Interviewer: The target is protein CBR-TTR-21 from Caenorhabditis: MTSTTTILFISVFAFAQLTDAVLNTVGSAQTISVTGRLICQGQPARNVLVKMYEDGTIWDSKLDSTKTSNDGTFRVSGSYTKIFTLDPKVNIYHKCNYNGLCSKKVTINIPDYAVASGRGSSTNYDIGTLNLANQFSGETTDCIH

The starting minibinder is: NIEIKIKKDKDGDDEEEEVLKDDKDIKKNYEKLREYAEENGDDKDDNITYKLYVQRKGSGKPAKVYEFKAKDLKKQVEKILQ

Predicted starting complex, target first:
């Protein structure tokens, strides 16, 4: 019986330590900035809650939260350091044409090309003007925001 | 669909927020919440509080809210999961 098993175990252990060092060295901050303007039937949707999340497999992690300005505009931006590309989404909690106690939630998935990699680099992704009076696929009622 | 949100507040500062996504296996969701409690429950800082929100998405009903101190995190999560 040779020491082949011992040699393989040592090589795997050394490889694991090397990959950890490489991942820590090459990992970089990823940034995302999203802007838009919200209206309700032609009027600015003011003070509308907008949250941005990293869309995880089990958990969503909040990246930023803001409310729209008097002209209906918003900006959310955040950074996260990891090897894999972020999968950002924006949730809009609104009451356009809705008089219930909770809010309607619209989710907008942000394409991964909008995520900037590197030292402080940022690319803004503008969703344009959204009329909250429209019917949105997947819109839900949300009472937790 | 059930949404679980956990907010961690330290020293009255901005809350850290995690949202457990609904998934088809309710036992897996419970295991993940228990794992969260194990990972975070050893920090018994008196200035840390938690709010746990449980809501069926799309129901229009208010979420159930559980508020407790960091020292009680593991106990409260186990009580909610029973």
């Amino acid at each position: 019986m040779t020491s082949t098993t011992t040699i393989l175990f040592i090589s795997v252990f050394a490889f694991a330590q090397l990959t950890d060092a490489v991942l820590n060295t090459v990992g970089s901050a990823q940034t995302i900035s999203v802007t838009g303007r919200l209206i309700c039937q032609g009027q600015p949707a003011r003070n509308v809650l907008v949250k941005m999340y990293e869309d995880g497999t089990i958990w969503d992690s909040k990246l930023d939260s803001t409310k729209t300005s008097n002209d209906g505009t918003f900006r959310v931006s955040g950074s996260y350091t990891k090897i894999f590309t972020l999968d950002p989404k924006v949730n809009i909690y609104h009451k356009c044409n809705y008089n219930g106690l909770c809010s309607k939630k619209v989710t907008i998935n942000i394409p991964d090309y909008a995520v900037a990699s590197g030292r402080g680099s940022s690319t803004n992704y503008d969703i344009g003007t959204l009329n909250l009076a429209n019917q949105f696929s997947g819109e839900t009622t949300d009472c937790i925001h | 669909n059930i949404e679980i949100k956990i907010k961690k507040d330290k020293d009255g500062d901005d809350e850290e927020e995690e949202v457990l996504k609904d998934d088809k296996d309710i036992k897996k969701n419970y295991e993940k919440l228990r794992e969260y409690a194990e990972e975070n429950g050893d920090d018994k800082d008196d200035n840390i509080t938690y709010k746990l929100y449980v809501q069926r998405k799309g129901s229009g009903k208010p979420a159930k809210v559980y508020e407790f101190k960091a020292k009680d995190l593991k106990k409260q999560v186990e009580k909610i999961l029973q």

Designer: Every structure and outcome here is a computed prediction, with no measured affinity behind it.

Interviewer: In the binder's second strand, V19 rests against target Y53 and pairs its backbone with target D60. Is V19W enhancing, neutral or detrimental?

Designer: Strongly detrimental to predicted affinity. The variant has no reliable placement on the target. Tryptophan may be too bulky to fit while the backbones stay paired.

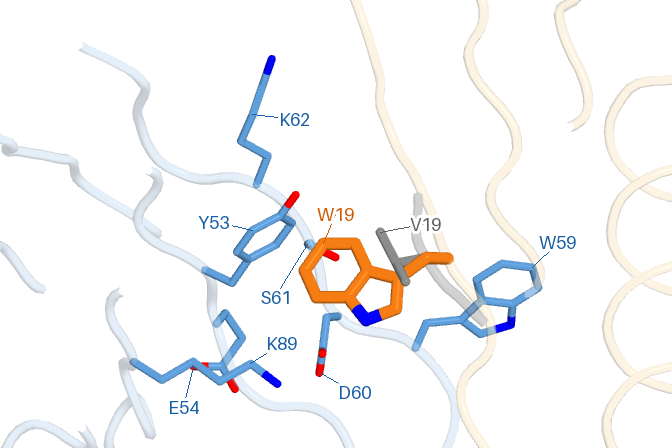
V19W is overlaid on the earlier pose, with the old side chain gray, the new one orange and target residues, including Y53 and D60, blue. Each close-up shows one of several predicted models, with close polar atoms joined by dashes; some don't hold up in repeat predictions, and the text doesn't count them.

Interviewer: Binder K32, in the first helix, leans on target I58. Is binding impaired by K32Y?

Designer: Yes, severely in the prediction, and the binder's position becomes uncertain. Perhaps lysine's flexible stem fits against that isoleucine where a rigid ring cannot.

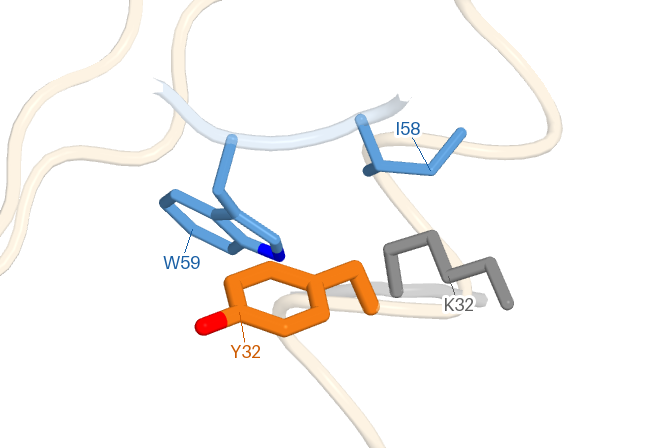
K32Y is overlaid on the earlier pose beside target I58 and W59.

Interviewer: Binder loop residue K21 forms salt bridges with target D55 and D60, and hydrogen bonds with the target backbone at G56 and I58. Any binding penalty from K21H?

Designer: Yes, a large predicted penalty, with no dependable arrangement of the complex. Histidine is shorter and mostly uncharged, so it probably cannot satisfy those aspartates.

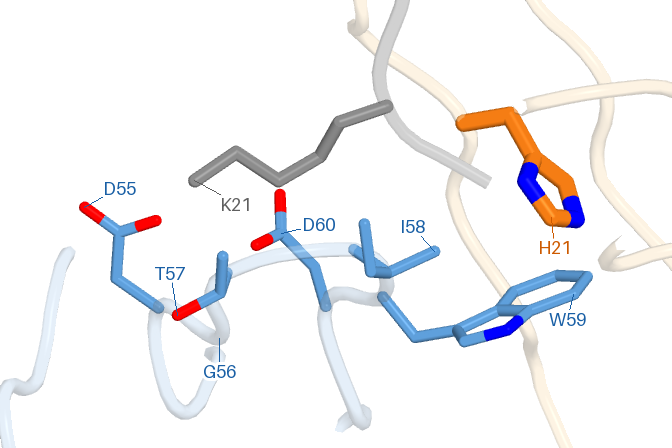
K21H is overlaid on the earlier pose near target D55, G56 and D60.

Interviewer: Does K21Y, replacing that same salt-bridging lysine, strengthen the binder's hold?

Designer: No, modelled binding gets much weaker, and no clear docking emerges. Tyrosine has more reach than histidine but no positive charge, so both results suggest that this acidic patch wants a cation.

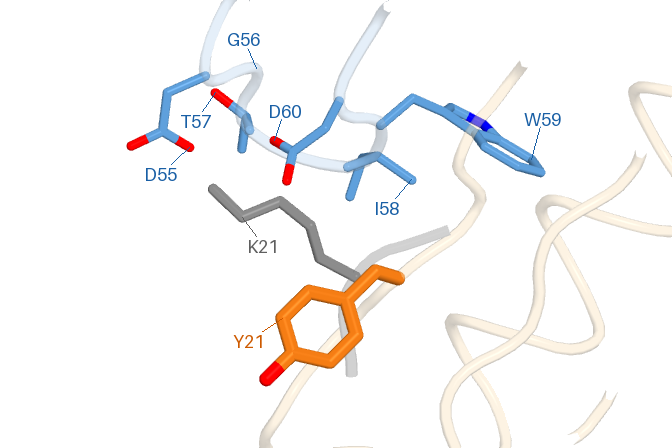
K21Y is overlaid on the earlier pose near target D55, I58 and D60.

Interviewer: Back at the binder's valine against target Y53, how would you classify V19F?

Designer: As very detrimental to computed affinity, leaving the interface unresolved. Aromatic rings can stack with tyrosine, but phenylalanine and tryptophan both seem to need more room than this site offers.

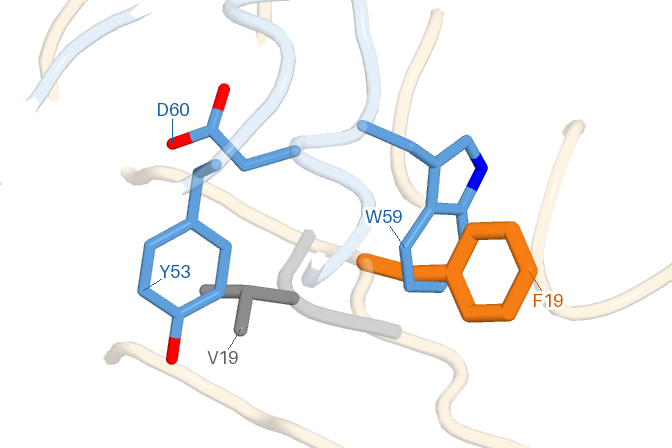
V19F is overlaid on the earlier pose beside target Y53, W59 and D60.

Interviewer: V19A shrinks that valine, while K57R changes a binder loop lysine near the like-charged target K105. Does the pair impair binding?

Designer: Yes, predicted binding is weaker, without a trustworthy structure to inspect. Alanine may lose packing against target Y53, and arginine keeps the positive charge, but neither mutation is tested alone.

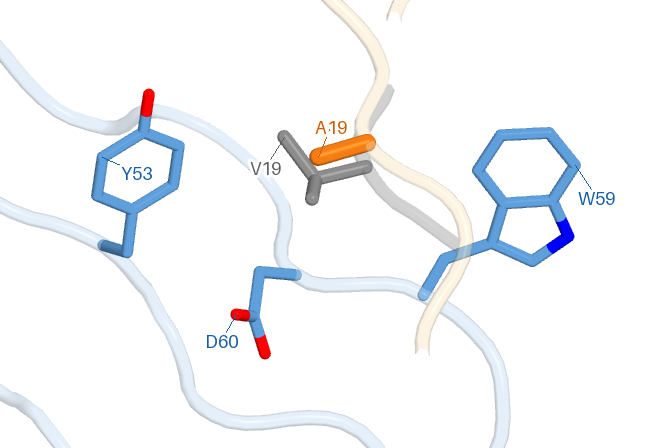
V19A is shown with target Y53, W59 and D60.

Interviewer: Binder loop residue P62 just grazes target C143. Is there a penalty for P62K?

Designer: Yes, a heavy one is predicted, and the binder has no settled position. That faint contact doesn't explain it, though a charge may be unwelcome near the target's nonpolar L101.

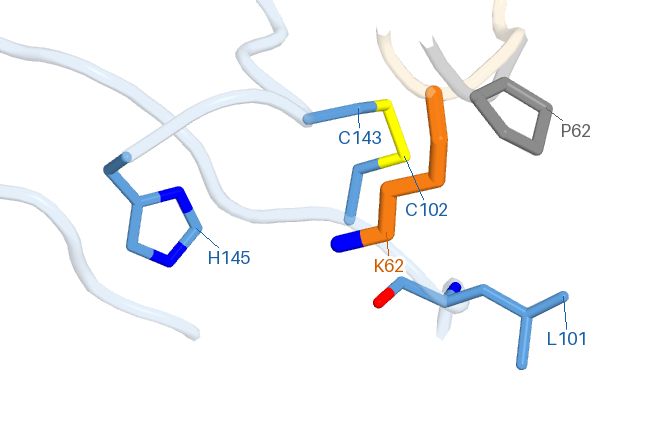
P62K is overlaid on the earlier pose near target L101, C102 and C143.

Interviewer: Binder E3, in the first strand, forms a salt bridge with target K105 and touches I144, close to the target's acidic D142. Binder K32 meets target I58. Do E3R and K32F together strengthen the hold?

Designer: No, it is expected to be far weaker, and the new contacts are uncertain. Arginine could repel target K105, or a ring could again fit poorly at binder position 32. Their effects can't be separated.

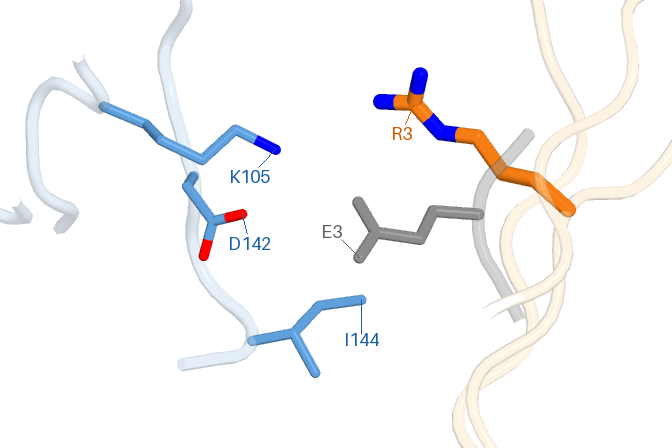
E3R is overlaid on the earlier pose beside target K105, D142 and I144.

Interviewer: Binder E18, in the second strand, lies against target W59 and hydrogen-bonds to target S61. Is E18K enhancing, neutral or detrimental?

Designer: Greatly enhancing in the prediction, so this variant replaces the start as the running best. Lysine keeps those contacts and also packs against target S61. Elsewhere, binder D14 gains a salt bridge with target K62, and binder K7 no longer sits near target K51. Reversing a charge on this very acidic strand may ease its approach to the target around D60.

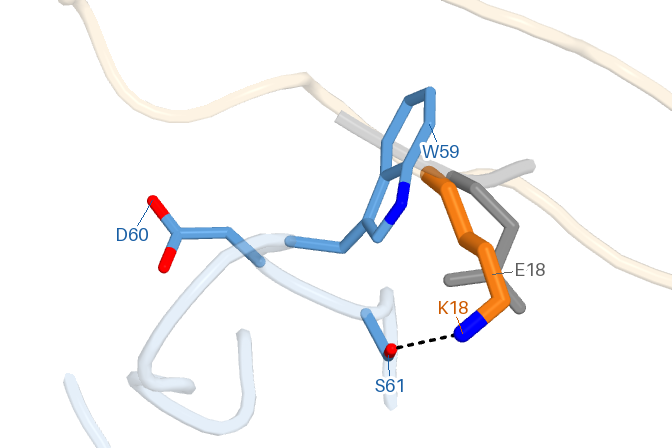
E18K is shown with target W59, D60 and S61.

Interviewer: With E18K carried forward, neither I4 in the binder's first strand nor its P62 touches the target consistently. Is binding impaired by I4V with P62V?

Designer: Not at all; predicted binding is enhanced, and both join the running best. Binder V62 packs against target L101, while binder V4 only brushes target I144. Binder E3 and A63 gain hydrogen bonds to the backbone of target C143, and binder K5 trades a hydrogen bond with target H145 for packing. Binder K18 and L20 lose their packing against target S61 and I58, respectively. The nonpolar contact with L101 plausibly helps, but neither mutation can take sole credit.

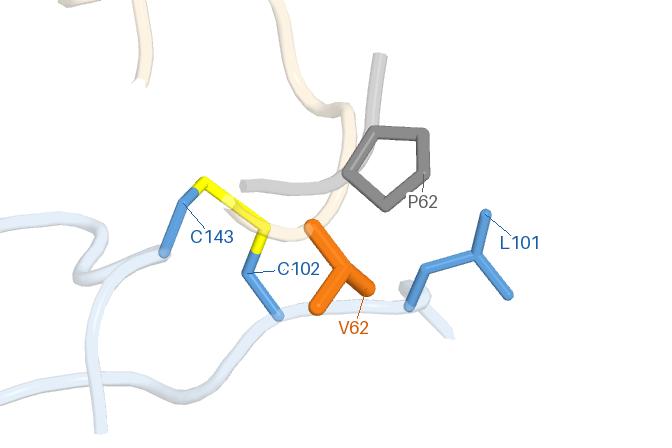
P62V is shown near target L101, C102 and C143, with the old binder overlaid on the new pose.

Interviewer: In the binder's second strand, D14 has that salt bridge with target K62, and L20 rests on target W59. Any penalty from D14Y with L20I?

Designer: Yes, a large computed penalty, with no convincing bound arrangement. Tyrosine cannot keep the salt bridge, and isoleucine's branching near the backbone may suit the tryptophan less well. Either could be responsible.

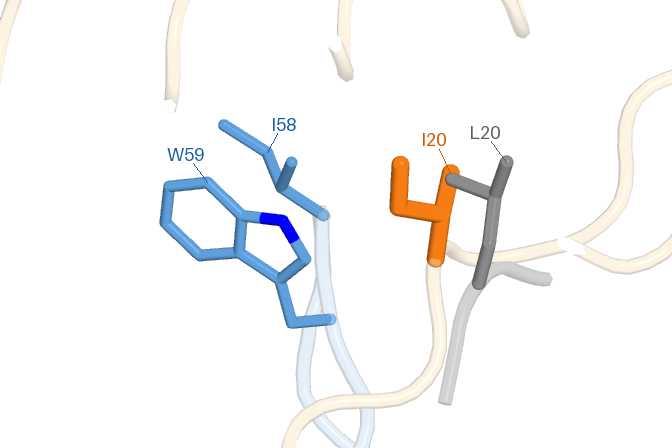
L20I is shown with target I58 and W59.

Interviewer: Binder I6 in the first strand and Y36 in the first helix both press on target W59. Do I6F and Y36N strengthen binding?

Designer: No, modelled binding gets much weaker. Binder F6 only skims the tryptophan, and N36 makes no lasting target contact. Among other shifts, binder E3 regains its salt bridge with target K105, but binder E3 and K5 lose hydrogen bonds to the target backbone at C143 and I144. Poorer packing around W59 is a likely cause, with each mutation's share unknown.

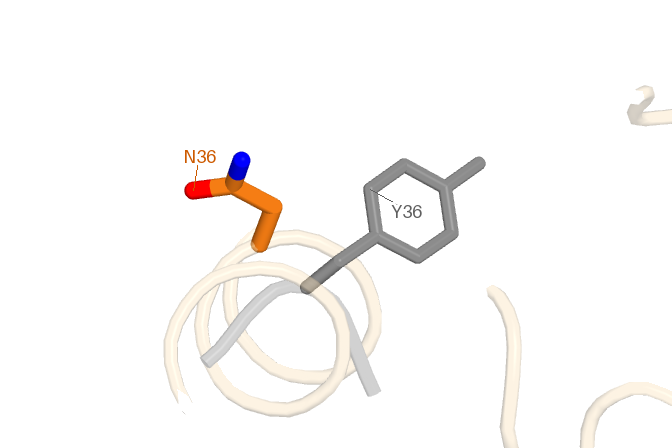
Y36N is shown with the old binder overlaid on the new pose and no target residue close enough to draw.

Interviewer: Binder E17, in the second strand, forms salt bridges with target K51 and K62, hydrogen-bonds to target Y53 and pairs backbones with K62. How do you classify E17P?

Designer: As highly detrimental to predicted affinity, with the binding geometry left in doubt. Proline lacks both the negative charge and a backbone amide hydrogen, so it probably removes the salt bridges and may disturb strand pairing too.

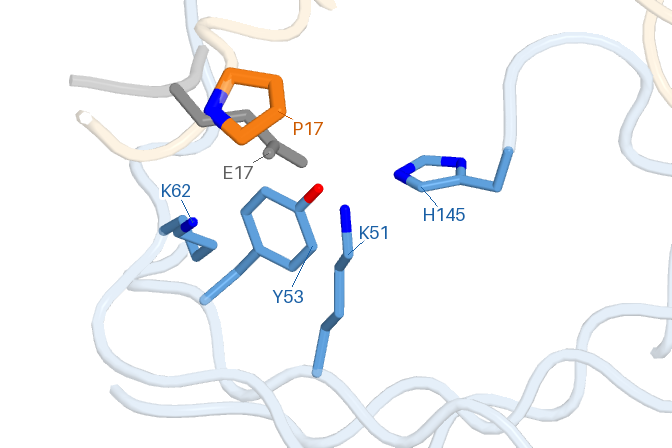
E17P is overlaid on the earlier pose beside target K51, Y53 and K62.

Interviewer: Does L20Y, changing only the binder's leucine against target W59, impair binding?

Designer: Yes, badly in the prediction, and the binder cannot be placed with confidence. Leucine's particular shape may matter here, which would also fit the variant containing L20I.

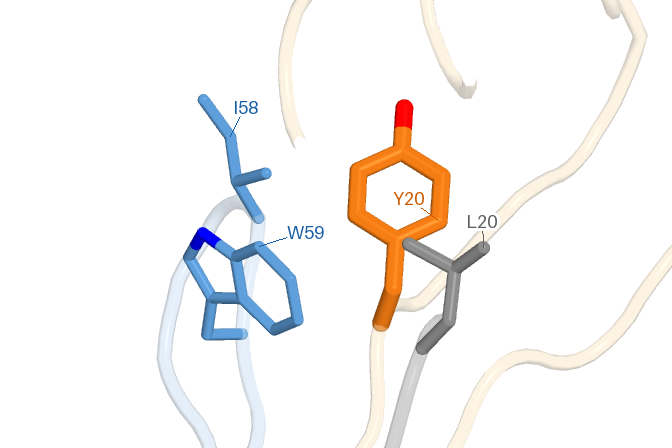
L20Y is shown with target I58 and W59.

Interviewer: Returning to the binder's glutamate that bridges target K51 and K62, is there a penalty for E17I?

Designer: Yes, a steep predicted one, and no well-defined complex. Isoleucine suits strands and keeps the amide hydrogen, so losing the carboxylate looks like the problem it shares with proline.

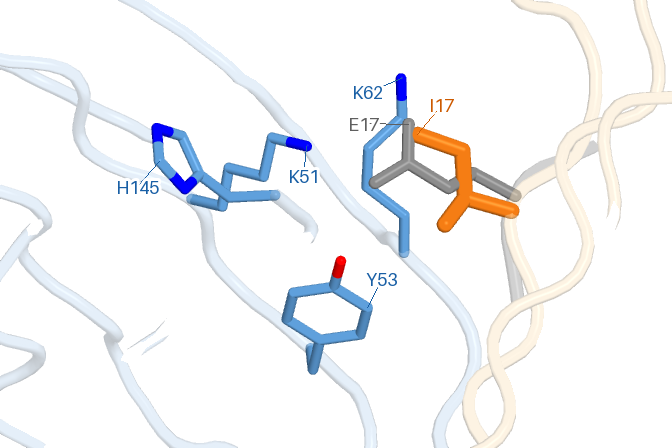
E17I is shown with target K51, Y53 and K62.

Interviewer: E17R replaces the same glutamate, and Y36R replaces the binder's tyrosine against target W59. Do they tighten the hold?

Designer: No, computed binding is far weaker, with no reliable contacts to read. Arginine at 17 would probably repel the target's lysines, consistent with the other replacements there, although Y36R may contribute.

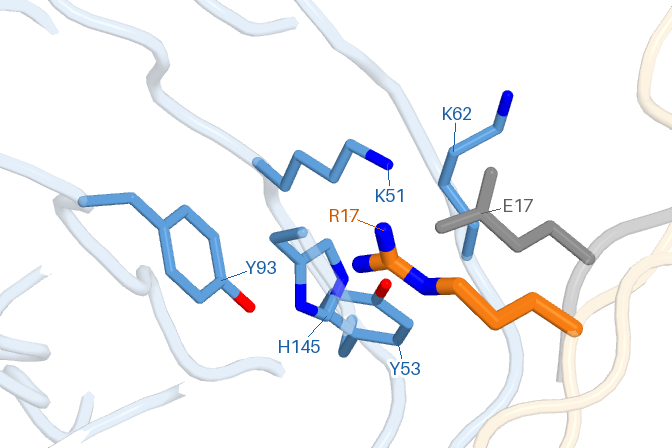
E17R is overlaid on the earlier pose near target K51, Y53 and K62.

Interviewer: In the running best, Q55 in the binder's third strand makes only glancing contact with target C143. Is Q55A enhancing, neutral or detrimental?

Designer: Enhancing for predicted affinity, and it is kept. Alanine packs against target C143, while binder V4 gains packing with target W59 and binder V19 with target I144. The smaller side chain may let the surfaces settle closer together.

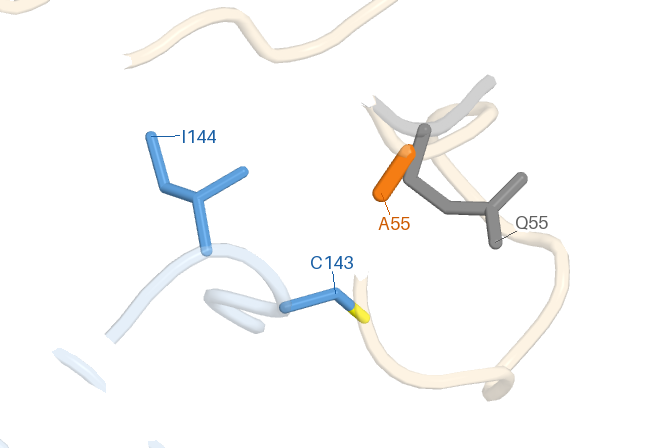
Q55A is shown with target C143 and I144.

Interviewer: Which variant ranks best overall?

Designer: The one carrying I4V, E18K, Q55A and P62V, which has a confidently modelled interface and is predicted to bind far better than the start. Its sequence is: NIEVKIKKDKDGDDEEEKVLKDDKDIKKNYEKLREYAEENGDDKDDNITYKLYVARKGSGKVAKVYEFKAKDLKKQVEKILQ

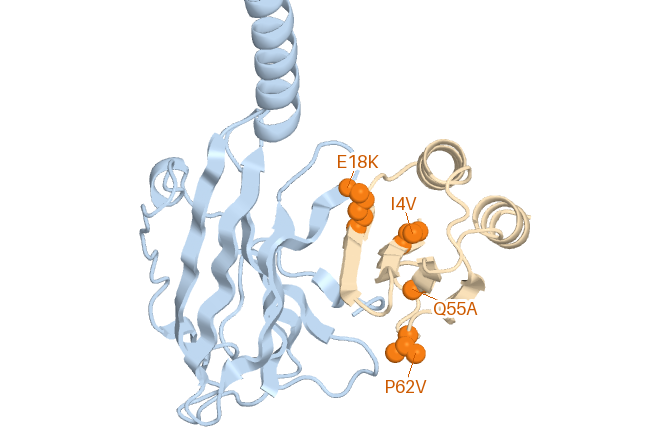
The whole final complex shows the target in pale blue, the binder in pale orange and the side chains that differ from the start as orange spheres.

Interviewer: What does this target want from a binder?

Designer: The predictions favor a binder strand that pairs with the target backbone at D60 and K62, with charges matched locally. That means acidic binder residues at 17, facing target K51 and K62, and probably at 14. It also means lysine at binder position 21 for target D55 and D60, and lysine over glutamate at 18.

They also favor snug nonpolar packing. Binder V19 fits against target Y53 and I144, binder V4, I6, L20 and Y36 gather around target W59, and binder K32 lies on target I58. Near target C143 and L101, the best variant uses small nonpolar side chains, alanine at binder position 55 and valine at 62.

On the binder, the predictions argue against aromatic rings at 19, 20, 21 or 32, lysine at 62, and giving up the charge at 17 or 21. Thinning the packing around target W59 also looks costly.